Side-chain substitutions in a minibinder for a monooxygenase small subunit

The target is the small subunit of a monooxygenase from Pseudomonadota, or possibly one domain of it.

Target sequence: MSLNTDSNFFTPGKRYFRTFSPGDDFYEALIEMHRDLTAEQSAMVNARLILLLANHIGDISVLREAMKIARDGA

Starting binder, 93 residues: SNEEEAEEIAAALGRRNARGLKGANPLVFLWFLAYLEQFFRQFKQEADSDEQAKAIIRAIQRTARELIKKYAPKEKREEFLRILDKIAEKFLN

Computed backbone of the complex, before any changes:
């Protein structure tokens, strides 16, 4: 199984330049998760979130591909 | 027009992000920048034309610069602006 880098949130394939997608709602929730946190606290919750999501994905080959893409963009 | 649509999209993005960036620590701005890169990639894939995609990316870049200037910590502001411009450049050239 390979990494899907296309939009994969609940209502895929629908394009709303003025109306944001479910992926944008995830981003808003992510930012809200960081409300009132220090940078150190934010780093910790980011690490926790990554591990929770990675566990749900499960497939190590997909996760390695994601890590490579993330690192190459640095 | 492409220009008008681009400005409407950028304004909406600005409104959705202003609240989350106000008072935010520097790591939140890195999430904002990563989100913008994902957003730009989606516009390049889904836009009706290359010209439409670039108009949207430029408008968002302008709005994002304003948000960083307004809300980012002074000592990180120049760094974040540099990262933003690098991200946008990937999709404008």

The site spans a helical surface, where the target's acidic D24, D25, E28 and E32 lie alongside Y27, L30, I31 and H34, and loops that carry F17, R18, F20 and L37. Nothing here has been made or tested in a laboratory; all structures and outcomes are computed. Each candidate is built on and compared with the current lead, initially the starting binder. Substitutions always refer to binder residues.

1. What happens to binding when the binder carries I9M? Result: It is predicted to stay level. In helix 1, isoleucine only grazes the target's F20, whereas methionine lies against target F17 and R18. The added contact brings no clear advantage, and the starting binder remains the current lead.

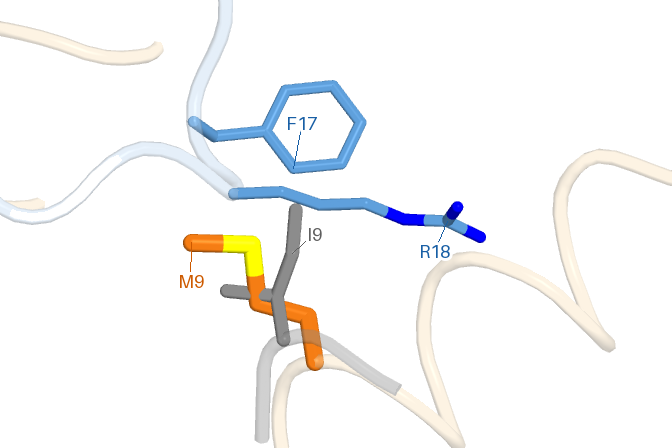
I9M beside target F17 and R18, with the old side chain gray, the new one orange and the target's residues blue. The close-ups each come from a single predicted structure, whose polar contacts are dashed; some don't hold up in repeat predictions, and the text doesn't count them.

2. Up, down, or flat: where does binding go after W31L? Result: Up, by prediction. Tryptophan in helix 2 touches target L30, H34 and N46, and hydrogen-bonds to H34 and N46. Leucine gives up those bonds and nestles among target L30, I31 and H34, while binder L27 loses target A39. A smaller aliphatic side chain may fit this largely nonpolar patch better. This candidate becomes the current lead.

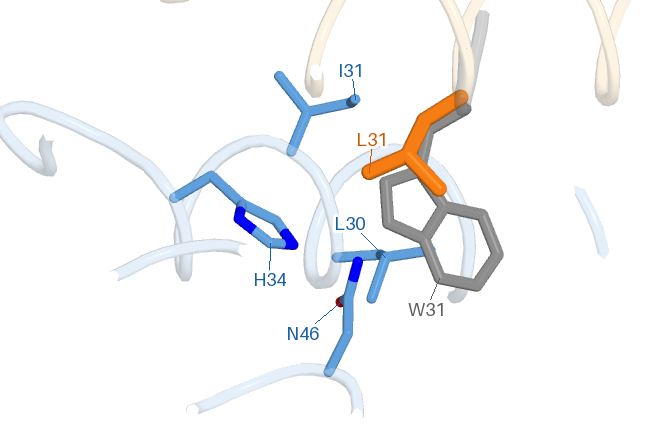
W31L with target L30, I31, H34 and N46.

3. Are A12M and E46Y together likely to strengthen binding? Result: No, the predicted effect is neutral. Methionine in helix 1 keeps alanine's contact with target F20 and adds F17, and binder I9 also settles against F20. In helix 2, glutamate only brushes target R18, and tyrosine finds no lasting partner. Neither substitution is kept.

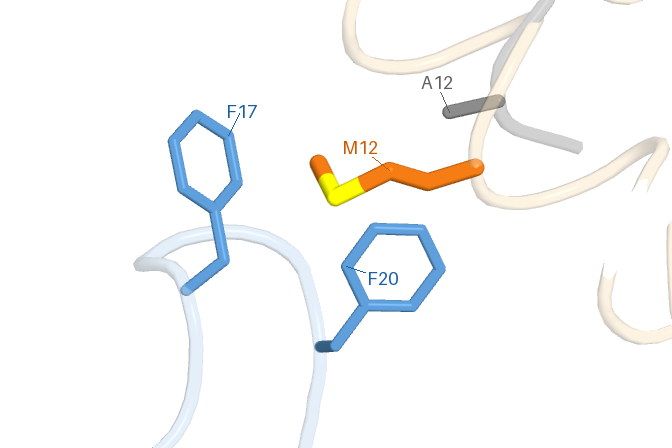
A12M with target F17 and F20.

4. How would R16K change the interaction? Result: It is expected to change little. Arginine in helix 1 rests on target F20 and forms salt bridges with D25 and E28; lysine retains all but the D25 bridge. Binder F43 meanwhile trades target T19 for F17. Keeping a positive charge near this acidic stretch may be enough, and the current lead stands.

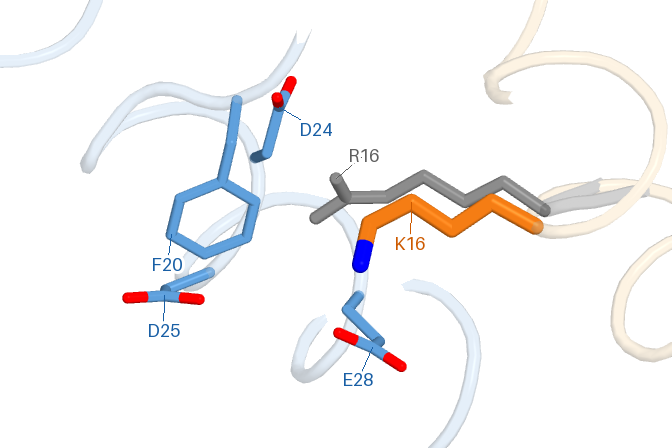
R16K with target F20, D24, D25 and E28.

5. If Y35V were made, would binding suffer? Result: Yes, modelled binding suffers. Tyrosine in helix 2 hydrogen-bonds to target D24 and lies against D24 and Y27. Valine touches only Y27, the binder shifts on the target, and binder F43 loses target T19. Valine probably lacks the reach and the hydroxyl to engage D24, and tyrosine stays.

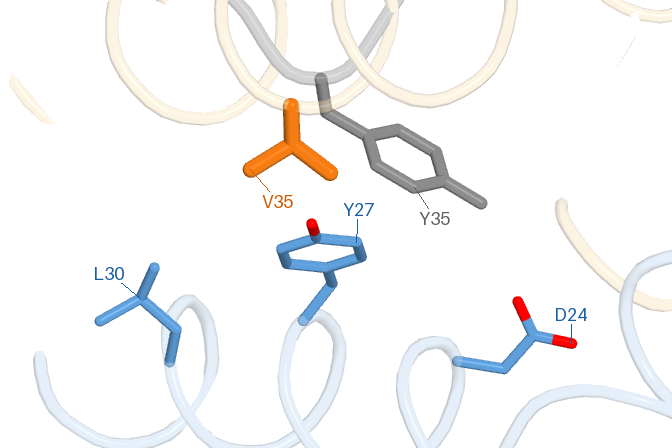
Y35V with target D24, Y27 and L30.

6. What happens to binding with I9Y and N25E? Result: It is predicted to deteriorate. The binder's loop residue N25 hydrogen-bonds to target S42 and the backbone of L37. Glutamate loses these bonds, though it still touches target T38 and A39. At position 9, tyrosine swaps contact with target T19 for glancing encounters. Elsewhere, binder F39 gains target D24 and binder L27 loses target A43. The missing hydrogen bonds are a plausible cause, but either substitution could be responsible, and both are dropped.

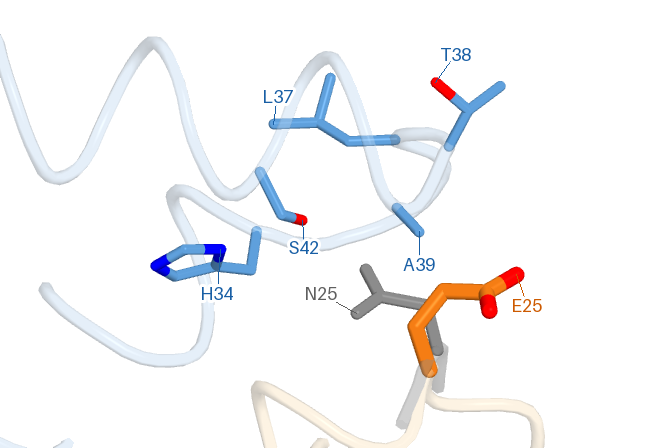
N25E with target L37, T38, A39 and S42.

7. Is binding up, down, or flat after A12I? Result: Flat, as computed. Isoleucine leans on target F20 just as alanine does, so the extra bulk finds no new partner. Alanine stays.

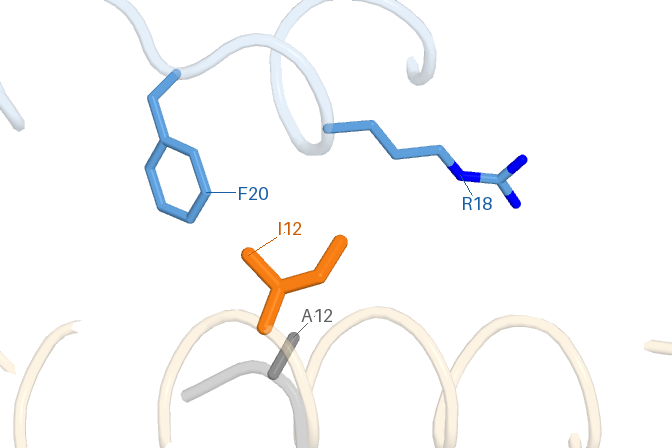
A12I with target R18 and F20.

8. Is G20L likely to strengthen binding? Result: Yes, that is the prediction. Glycine in helix 1 hardly reaches target I31, while leucine fits against target Y27, E28, I31 and E32. Binder N17 gains packing with target Y27 and binder Q45 a hydrogen bond to target D6, although binder A12 and Y35 lose packing with target F20 and D24, respectively. Leucine probably fills empty space, and it may also steady the helix. This candidate becomes the current lead.

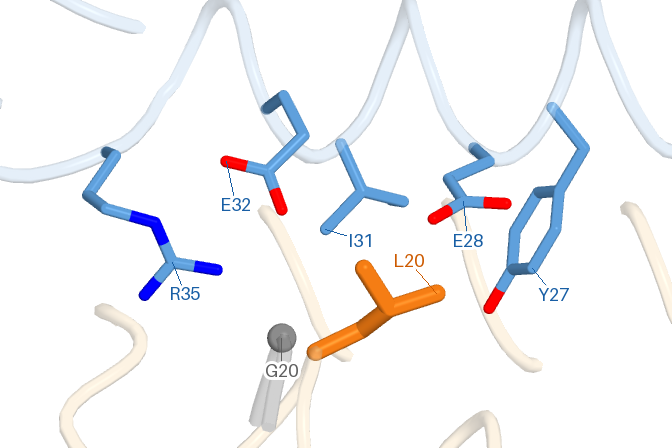
G20L with target Y27, E28, I31 and E32.

9. How would N25Y with Y35M change the interaction? Result: It is predicted to become far weaker. The substitutions remove the asparagine that hydrogen-bonds to target L37 and S42 and the tyrosine that bonds to target D24. The binder cannot be placed reliably on the target, so the new contacts are unknown, and this candidate cannot separate the two effects. Neither is kept.

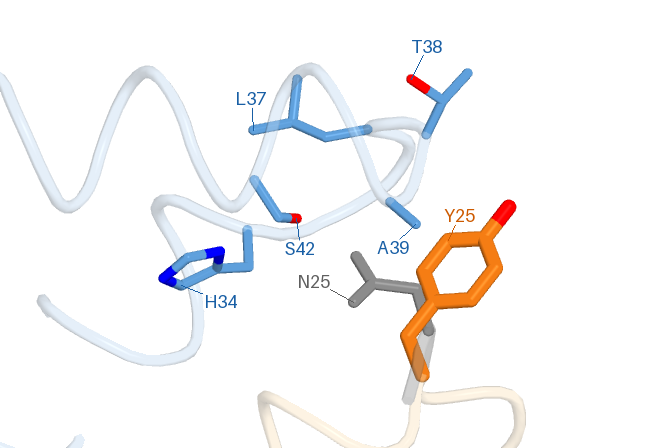
N25Y with target H34, L37, T38, A39 and S42.

10. If R41S were made, would binding suffer? Result: No, it is expected to hold steady. Arginine in helix 2 only skims target T5, and serine has no stable contact. The hydrogen bond from binder Q45 to target D6 also disappears, suggesting that this edge of the interface contributes little. The current lead is unchanged.

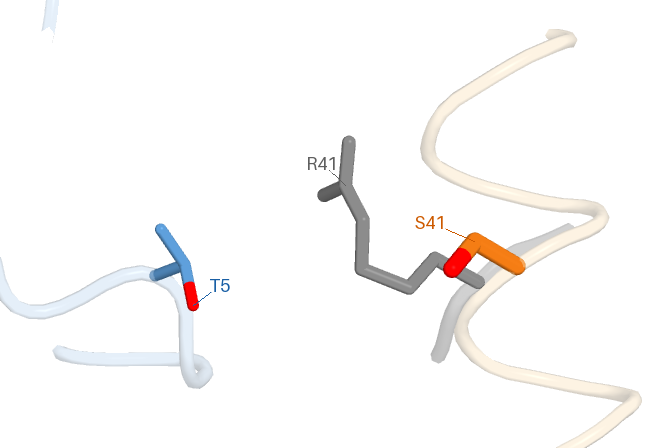
R41S with target T5.

11. What happens when the binder carries L27V and F39K? Result: Predicted binding improves. Both sit in helix 2. At position 27, leucine touches target S42 and A43, and valine touches A39 and S42. At position 39, phenylalanine scarcely meets target D24, whereas lysine forms a salt bridge with it. Binder A12 and Y35 also regain their packing with target F20 and D24. The charge pairing makes chemical sense, but neither substitution can be credited alone. Both enter the current lead.

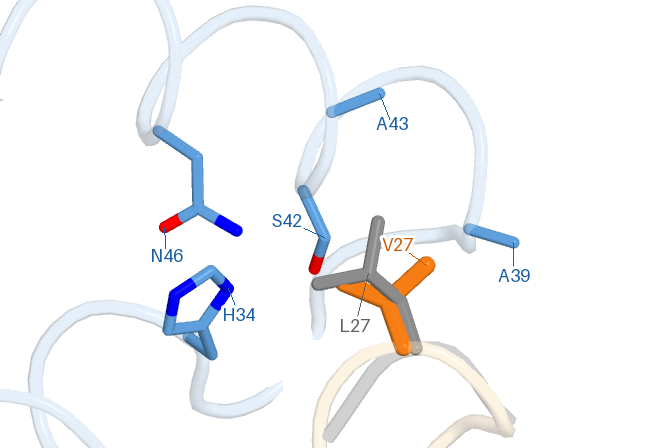
L27V with target A39, S42 and A43.

12. Up, down, or flat: where does binding go after L20H? Result: Down, by prediction. In the current lead, leucine sits against target E28, I31 and E32. Histidine keeps E28 and I31 and adds a hydrogen bond to E28, but loses E32. The polar bond apparently does not make up for leucine's fit, and leucine stays.

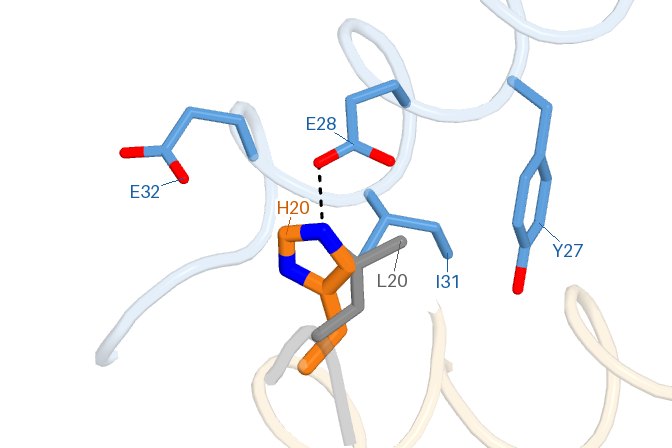
L20H with target Y27, E28, I31 and E32.

13. Is L20I likely to strengthen binding? Result: No, it is predicted to weaken it. Isoleucine likewise touches target E28 and I31 but misses E32, and binder R16 loses its packing against E28. Because isoleucine matches leucine in size and is also nonpolar, the position of the branch seems to matter. The current lead stands.

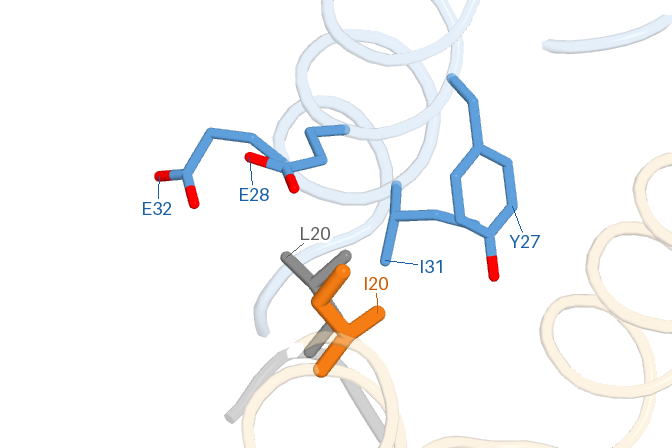
L20I with target Y27, E28, I31 and E32.

14. How would L13F with L20K change the interaction? Result: The modelled interaction weakens. In helix 1, L13 has only a faint contact with target F20, and phenylalanine has no steady one. Lysine at 20 keeps target E28 and I31 and forms a salt bridge with E28, but loses E32. The binder shifts: its I9 meets target T19 and its Q52 bonds to target R18, while its A12 leaves target F20 and its R16 loses the D25 bridge and E28 packing. Losing L20 is a likely cause, though L13F may contribute. Neither is kept.

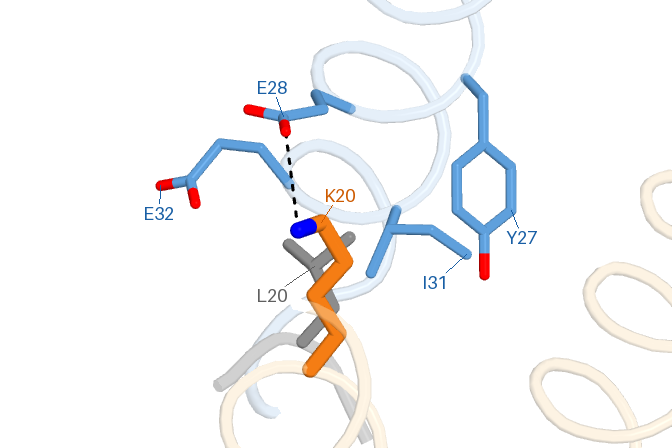
L20K with target Y27, E28, I31 and E32.

15. If A12V were made, would binding suffer? Result: No, it is computed to hold steady. Valine preserves alanine's contact with target F20. Binder R16 loses its bridge to target D25 and its packing with E28, and binder F43 loses target F17; the contacts do not explain why this costs so little. Alanine stays.

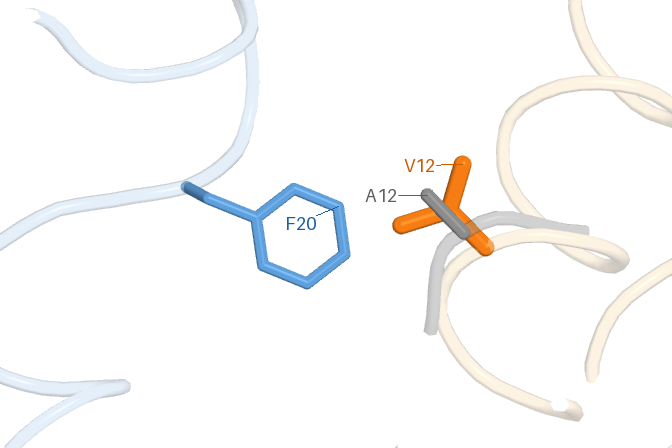
A12V with target F20.

16. What happens to binding with N25Y alone? Result: It is predicted to deteriorate sharply. Tyrosine lies against target L37 and T38 but loses asparagine's hydrogen bonds to the L37 backbone and S42, along with the A39 contact. Binder V27 also leaves target A39, and binder R16 loses the D25 bridge and E28 packing. The bulky ring probably cannot fit where the small amide bonds, so this substitution could by itself account for the large drop in candidate 9. Asparagine stays.

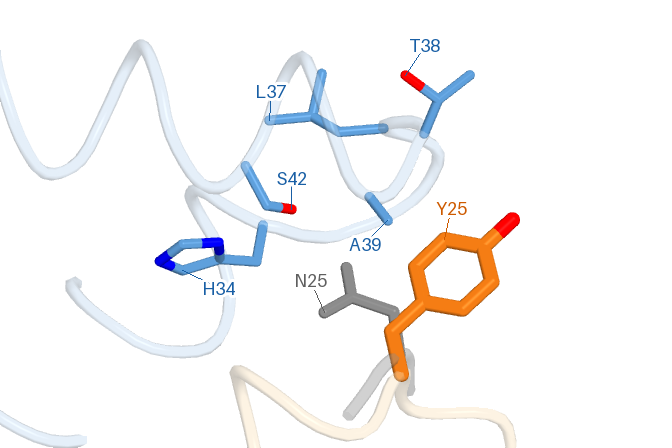
N25Y with target H34, L37, T38, A39 and S42.

The best design overall is candidate 11, which carries G20L, L27V, W31L and F39K. Its predicted binding is far better than the starting binder's, and its interface is modelled with confidence.

Final sequence: SNEEEAEEIAAALGRRNARLLKGANPVVFLLFLAYLEQKFRQFKQEADSDEQAKAIIRAIQRTARELIKKYAPKEKREEFLRILDKIAEKFLN

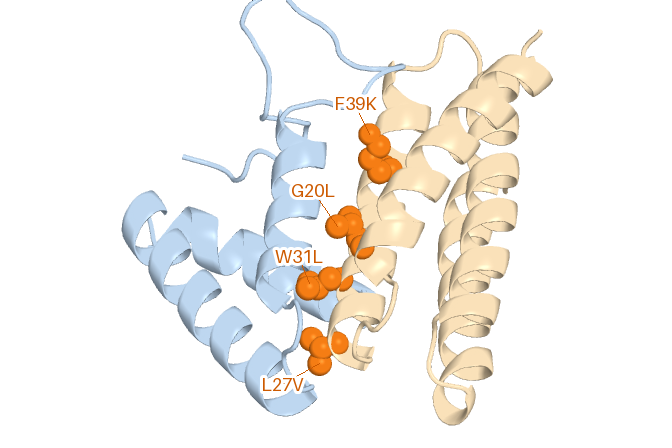
The whole final complex, with the target pale blue, the binder pale orange and the side chains that differ from the start as orange spheres.

What does this target want from a binder? The predictions favor leucine at binder positions 20 and 31, both against target I31. They favor hydrogen-bonding side chains around that core: asparagine at 25 for the target's L37 backbone and S42, and tyrosine at 35 for target D24. Valine at 27 and lysine at 39 are favored as a pair. Positive charge appears to suit the acidic helix, where binder R16, R19 and K39 together pair with target D24, D25, E28 and E32.

The predictions argue against glycine, histidine or isoleucine at binder position 20, tryptophan at 31, valine at 35 and especially tyrosine at 25. Lysine at 20 and glutamate at 25 are suspect too, although each appears only alongside another substitution. Position 12 tolerates larger nonpolar side chains without benefit, so the predictions favor well-matched shape and well-placed polar groups over simply adding bulk.